# Designing a minibinder for a putative flavoprotein

The target is a putative flavoprotein from Micromonosporaceae.

Target sequence: MTLYLIVCATGPAPGAGELVTLSQRAGWDVQVVATPLALDFLDLAAIEEQTGRPVRSRYRLPSEPKPPRPEAIIVAPASYNTINKFALGIADTYPLGLLAEAPGLGIPVVILPSVNPSLAGRVPYQASVARLRAEGVELLDPPPAGAFPWHTALEALSRRLP

Starting binder sequence: GPARYSNAELDAAIAIYVEAQAARERGEDPRPELTPKQRVVYDFLERELAGAEGPIPFKNKETMAKVARRILERGAREGVLEILDQ

All structures and binding outcomes here are computed predictions, not measurements.

1. Would you classify the binder mutation p.Ala68Val as affinity-enhancing, affinity-reducing or neutral? It is predicted to enhance affinity, and this candidate becomes the best design so far. Position 68 lies in the binder's third helix, where neither alanine nor valine keeps up a contact with the target. Nearby, binder Arg70 gains a hydrogen bond to the backbone of target Asp40. The larger side chain may help indirectly by adjusting how the helix sits.

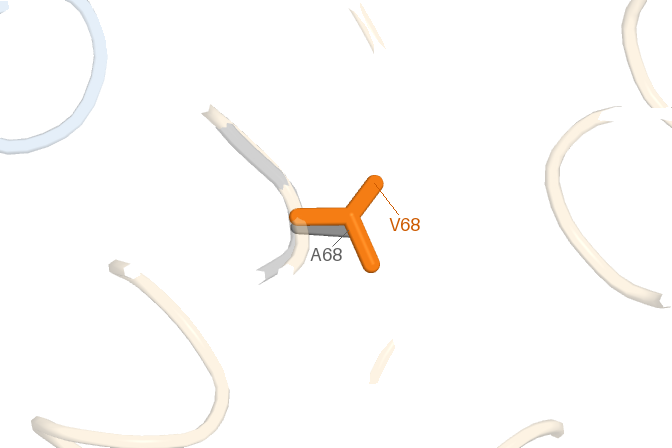
The site of p.Ala68Val, with the old side chain in gray and the new in orange; target residues, blue in close-ups, are too distant to appear. Dashes in these pictures mark polar contacts in a single prediction; the description keeps to bonds found in a majority of the models.

2. Is binding lost with p.Leu49Lys and p.Ala52Gly? Yes, predicted binding declines sharply, and both mutations are dropped. Leu49, in the binder's second helix, rests against target Phe41, while binder loop residue Ala52 only grazes target Leu37 and Asn81. The candidate has no reliable placement on the target. A charge may be unwelcome in this nonpolar contact, and glycine may make the loop too flexible, but their effects cannot be separated.

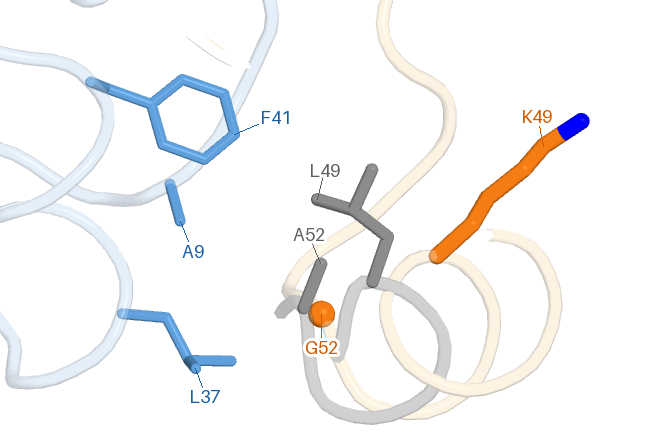
The mutations p.Leu49Lys and p.Ala52Gly, with target Ala9, Leu37 and Phe41.

3. Is the candidate with p.Glu53Asp and p.Arg70Gln an improvement over the best design so far? No, it is a predicted step backward and is not kept. In the binder's loop, Glu53 hydrogen-bonds to target Ser79 and Thr82; Asp53 keeps the Ser79 bond, lies against Ser79 through Asn81 and bonds to the backbone of Tyr80 and Asn81. In the third helix, Gln70 bonds to the target backbone at Asp40 and Leu42 but lacks arginine's packing against Asp40. Losing a positive charge beside that acid could be the cost, though neither mutation is tested alone.

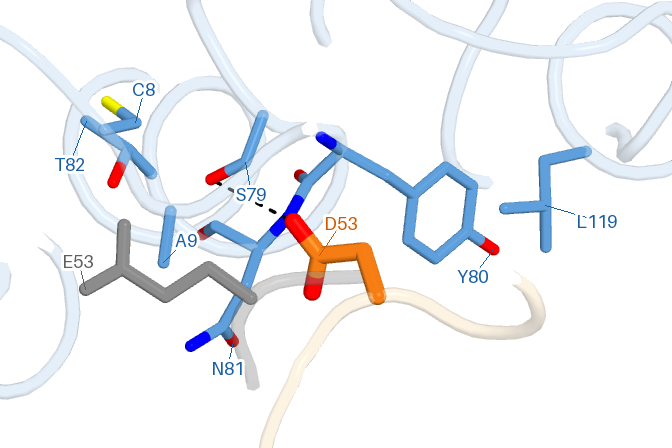
The mutation p.Glu53Asp among target residues including Ser79, Tyr80, Asn81 and Thr82.

4. Would you expect p.Phe58Thr to loosen the binder's hold? Yes, the modelled hold loosens, so Phe58 stays. This binder loop residue lays its ring against target Gly11 and Phe41, whereas threonine finds no lasting contact. Binder Pro57 now meets Gly11, but binder Ile56 loses its contact with target Thr10. A small polar side chain probably cannot cover the surface that the ring does.

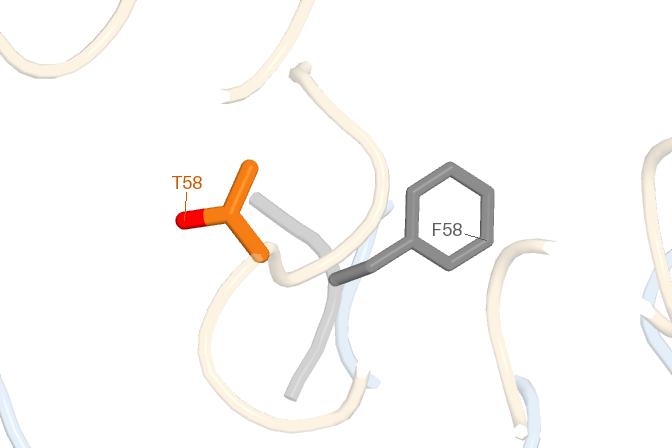
The site of p.Phe58Thr, with the old binder overlaid on the new pose and no target residue near enough to draw.

5. Is p.Arg70Val affinity-enhancing, affinity-reducing or neutral? It greatly reduces predicted affinity and is discarded. From the binder's third helix, valine still touches target Asp40, but its side chain cannot make arginine's hydrogen bond to that residue's backbone. Binder Ile56 also parts from target Phe41. This single mutation suggests that position 70 benefits from a long hydrogen-bond donor, perhaps helped by a positive charge.

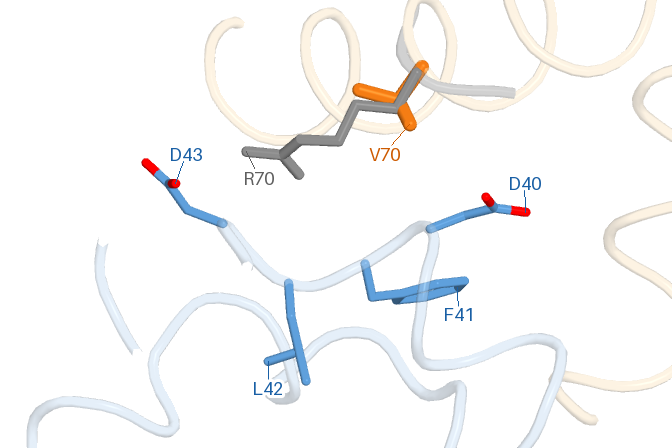
The mutation p.Arg70Val beside target Asp40, Phe41, Leu42 and Asp43.

6. Is binding lost with p.Gly51Phe? No, predicted binding is roughly preserved, though without a gain the design keeps Gly51. Neither residue at this position in the binder's second helix engages the target consistently, and the contact between binder Ile56 and target Thr10 lapses at little apparent cost. A large hydrophobic ring seems to add nothing when it has no partner.

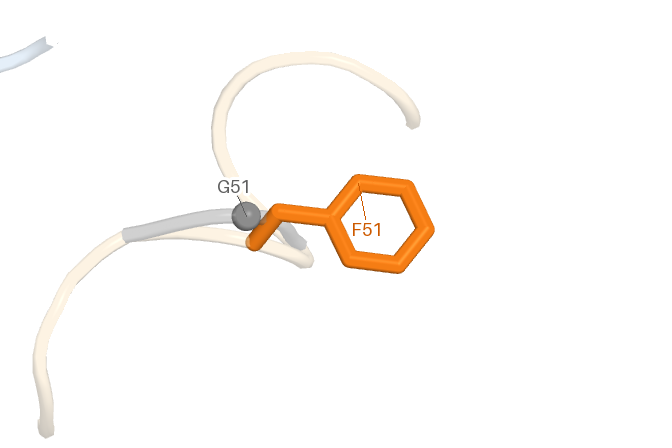
The site of p.Gly51Phe, with no target residue close enough to show.

7. Do p.Glu53Gly and p.Ile71Thr improve on the best design so far? No, the prediction is a long step backward, and neither is retained. Binder loop residue Glu53 hydrogen-bonds to target Ser79 and Thr82, and Ile71 in the third helix leans on target Asp40. With both changed, no convincing complex emerges. Glycine removes the bonding side chain and threonine offers less nonpolar surface, so either or both could be responsible.

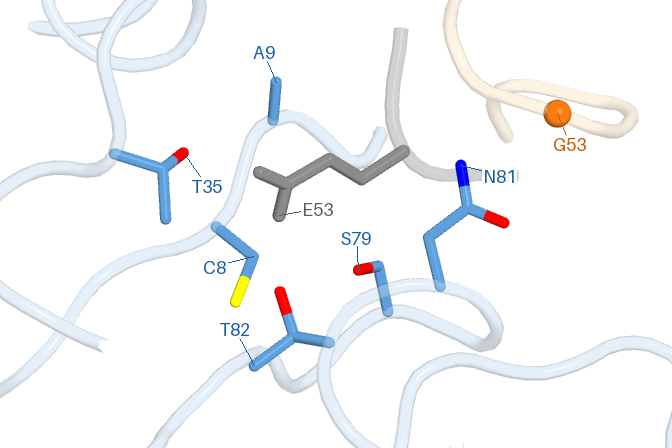
The mutation p.Glu53Gly overlaid on the earlier pose, with target residues including Ser79, Asn81 and Thr82.

8. Would you expect p.Pro2Arg and p.Pro57Thr to loosen the hold? No, the computed hold is about the same, and the best design so far stands. Binder position 2, in a loop, has no sustained target contact either way. Loop residue Pro57 brushes target Gly11 and Pro12, and Thr57 brushes only Gly11. Elsewhere, the backbone of binder Gly51 gains a hydrogen bond to target Asn81 and binder Glu53 meets target Cys8, while binder Leu49 and Phe58 let go of target Phe41 and Gly11, respectively. These shifts may cancel out.

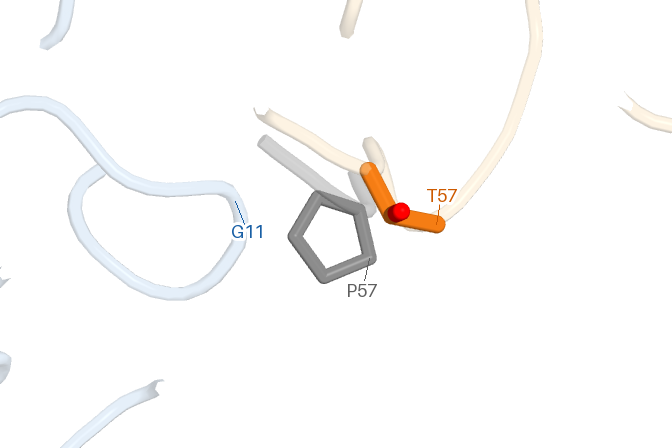
The mutation p.Pro57Thr next to target Gly11.

9. How would you classify the effect of p.Glu48Asn with p.Leu49Val on affinity? The pair is predicted to be strongly affinity-reducing and is set aside. In the binder's second helix, Glu48 skims target Leu37 and Leu49 contacts target Phe41; the candidate's own contacts are too uncertain to read. Valine is shorter than leucine and less suited to a helix. As with lysine earlier, a disturbed Phe41 contact is plausible, but both candidates carry a second mutation.

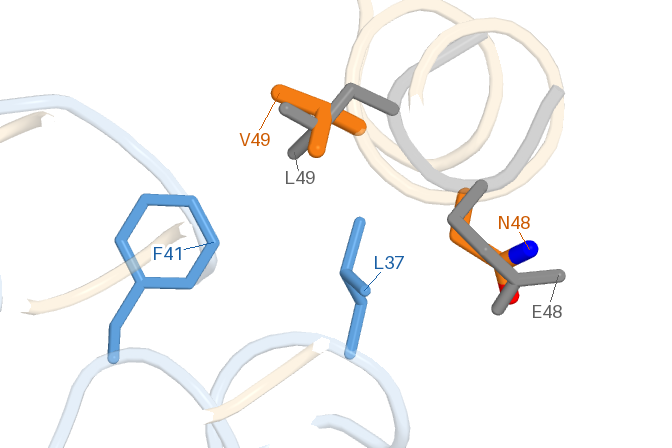
The mutations p.Glu48Asn and p.Leu49Val, with target Leu37 and Phe41.

10. Is binding lost with p.Arg31Lys and p.Glu53Asp? No, predicted binding increases, and both join Val68 in the best design so far. Binder loop position 31 makes no regular target contact as arginine or lysine. At loop position 53, glutamate's hydrogen bonds to target Ser79 and Thr82 give way to aspartate packing against target Leu119. That exchange does not obviously explain the gain, although location makes Asp53 the likelier contributor. The result also points to Gln70 as the liability in candidate 3.

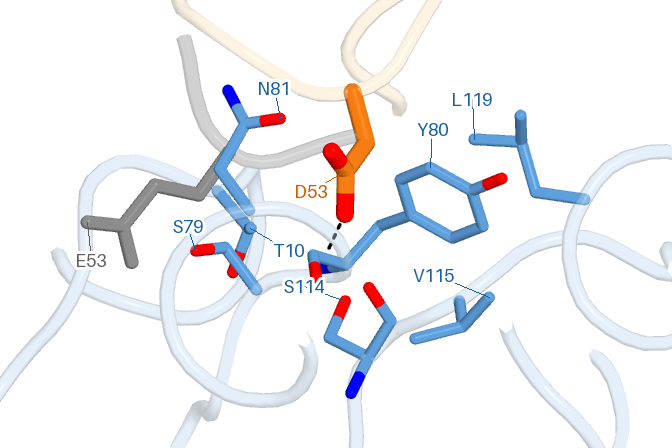
The mutation p.Glu53Asp, with the old binder overlaid on the new pose and target residues including Ser79, Tyr80, Asn81 and Leu119.

11. Is the candidate with p.Asp53Pro and p.Arg74Lys an improvement? No, it is predicted to bind far less well and is not carried forward. Binder Asp53 sits against target Leu119, while Arg74 in the third helix lies along target Asp40 and forms a salt bridge with it. The candidate cannot be positioned with confidence. Proline restricts the loop's backbone, and lysine keeps the charge but lacks arginine's broad hydrogen-bonding group, so either could hurt.

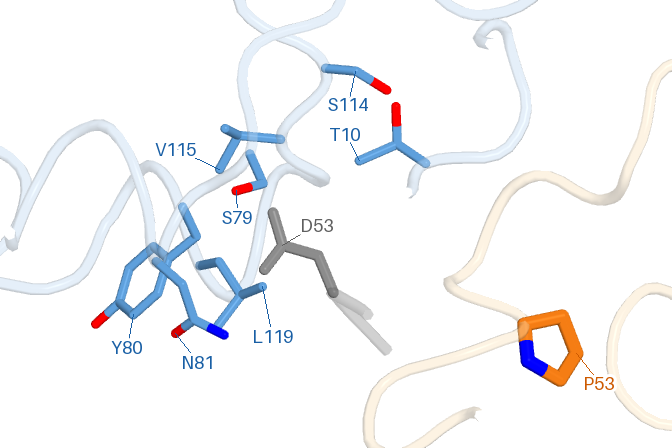
The mutation p.Asp53Pro superimposed on the earlier pose, with target residues including Tyr80, Asn81 and Leu119.

12. Would you expect p.Asp53Glu and p.Ile56Leu to loosen the binder's grip? Yes, the predicted grip loosens, so the binder's loop keeps Asp53 and Ile56. Glu53 leaves target Leu119 for Tyr80 and Asn81, hydrogen-bonding to the latter's backbone. Leu56 retains isoleucine's contact with target Phe41 but not with Thr10, and binder Pro55 gains a backbone-to-backbone hydrogen bond with target Gly11. Side-chain length and branching may matter more to this loop's fit than added hydrogen bonds do.

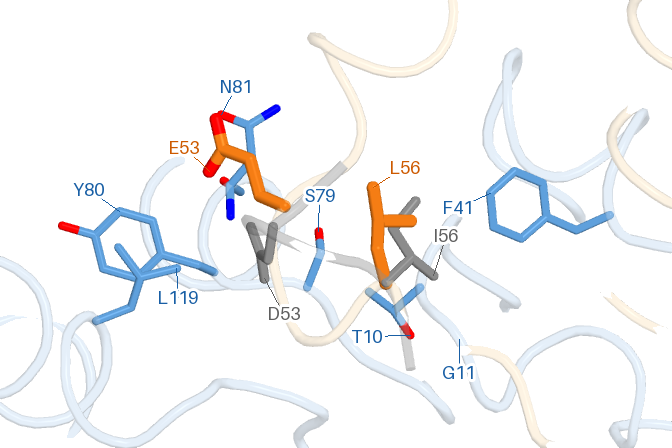
The mutations p.Asp53Glu and p.Ile56Leu, with target residues including Thr10, Phe41, Asn81 and Leu119.

13. Are p.Leu49Phe and p.Pro57Lys together affinity-enhancing, affinity-reducing or neutral? They enhance computed affinity, and both enter the best design so far. In the binder's second helix, Phe49 meets target Phe41 as leucine does, while Lys57 in the loop, like proline, only skims target Gly11. An aromatic neighbor may suit Phe41 better, or removing proline may let the loop settle. Both positions keep their partners, so the contacts do not decide the matter.

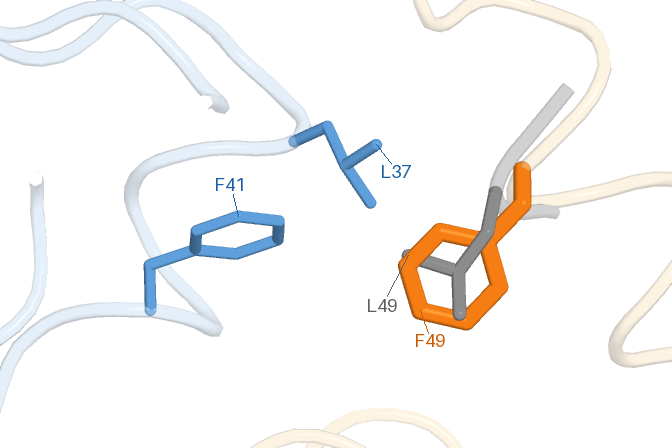
The mutation p.Leu49Phe beside target Leu37 and Phe41.

14. Is binding lost with the reversions p.Asp53Glu and p.Lys57Pro? Yes, modelled binding falls steeply, and both are rejected. Binder Asp53 by now hydrogen-bonds to the backbone of target Tyr80 and nestles against Tyr80 and Leu119. Glu53 touches Tyr80 and Asn81 but loses that bond and Leu119. Binder position 57 just reaches target Gly11 either way. Together with candidates 10 and 12, this suggests the shorter acid fits better, though proline's stiffness may contribute.

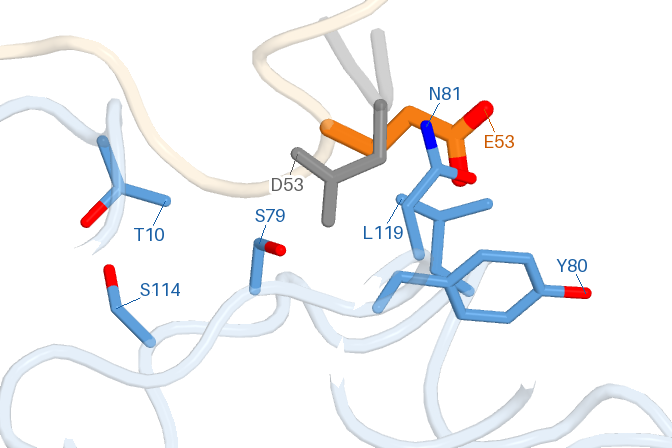
The mutation p.Asp53Glu, with target residues including Tyr80, Asn81 and Leu119.

15. Do p.Asp53Leu and p.Arg74Lys make for an improvement? No, they are a major predicted setback and are left behind. No dependable binding arrangement is found once binder Asp53, bonded to the target's Tyr80 backbone, and binder Arg74, salt-bridged to target Asp40, are replaced. Leucine's side chain cannot accept a hydrogen bond. Lys74 is shared with candidate 11, but both candidates also lose Asp53, so its role stays uncertain.

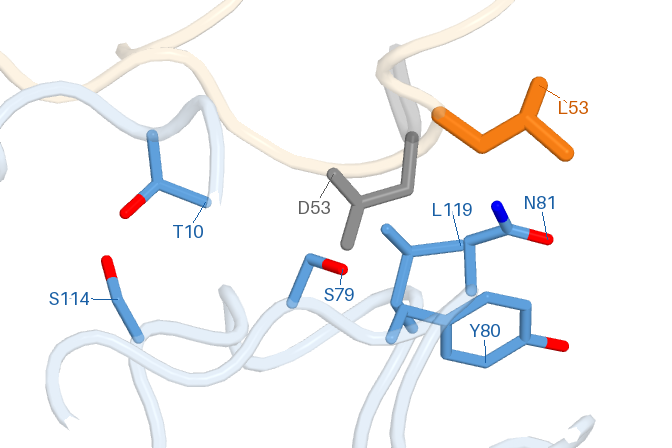
The mutation p.Asp53Leu among target residues including Ser79, Tyr80 and Leu119.

16. Would you expect p.Thr63Pro and p.Val67Ile to loosen the hold? Yes, the predicted hold loosens greatly, and neither is adopted. Both lie in the binder's third helix. Pro63 gives up threonine's contact with target Pro14, while Ile67 stays against target Phe41 as valine does. Binder Phe49 also loses Phe41, binder Phe58 loses Pro14, and the binder's Gly51 backbone no longer bonds to target Asn81. Proline may distort the helix, or the bulkier isoleucine may displace its neighbors.

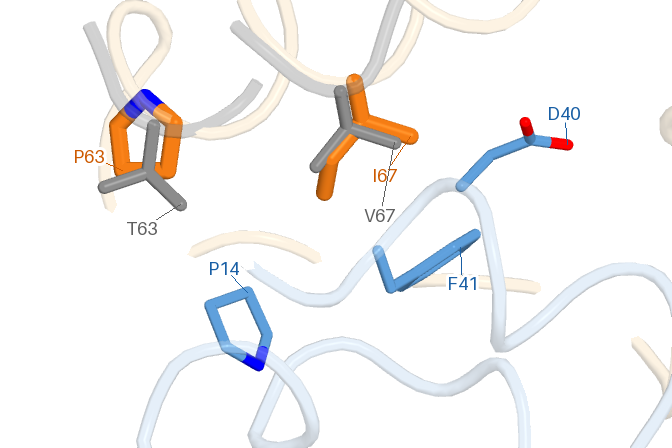
The mutations p.Thr63Pro and p.Val67Ile, with target Pro14, Asp40 and Phe41.

17. Would you call p.Phe49Tyr with p.Ala52Arg affinity-enhancing, affinity-reducing or neutral? The pair lowers predicted affinity by a wide margin and is not kept. In the binder's second helix, Tyr49 loses phenylalanine's contact with target Phe41. In the loop, Arg52 rests on target Leu37, whereas alanine only grazes target Asn81. Binder Arg70 also loses its hydrogen bond to the target's Asp40 backbone. Tyrosine's hydroxyl may be hard to bury, or the bulky arginine may shift the binder.

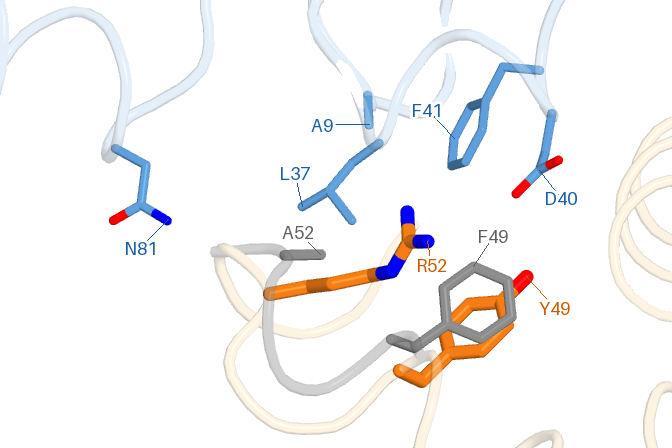
The mutations p.Phe49Tyr and p.Ala52Arg, with target residues including Leu37, Asp40, Phe41 and Asn81.

The best design overall is candidate 13, which carries p.Arg31Lys, p.Leu49Phe, p.Glu53Asp, p.Pro57Lys and p.Ala68Val. It is predicted to bind far better than the starting design, with a confidently modelled interface.

Final binder sequence: GPARYSNAELDAAIAIYVEAQAARERGEDPKPELTPKQRVVYDFLEREFAGADGPIKFKNKETMAKVVRRILERGAREGVLEILDQ

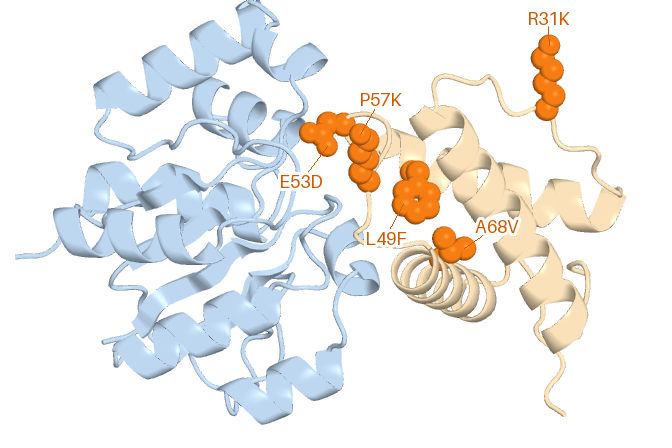
The whole final complex, with the target in pale blue, the binder in pale orange and side chains that differ from the start as orange spheres.

For this target, the predictions favor a nonpolar cluster around its Phe41, supplied by binder Phe49, Ile56, Phe58 and Val67. Ile56 also reaches target Thr10, Phe58 covers target Gly11 and Pro14, and binder Thr63 adds to the Pro14 contact. At target Asp40, they favor long, positively charged side chains: binder Arg74 makes the salt bridge, and binder Arg70 hydrogen-bonds to the backbone of Asp40 and Phe41, with the nonpolar Ile71 alongside on target Leu37 and Asp40. At binder position 53, they favor a short acid that bonds to the target's Tyr80 backbone and touches Leu119, while the binder's Gly51 backbone bonds to target Asn81.

The clearest things to avoid, each tested alone, are threonine in place of binder Phe58 and valine in place of Arg70. Paired mutations give less certain warnings against lysine, valine or tyrosine at binder position 49, replacing Asp53 or Arg74, and proline at 63 with isoleucine at 67. Above all, the predictions favor keeping these contacts working together, since a new hydrogen bond in one place does not guarantee a better interface.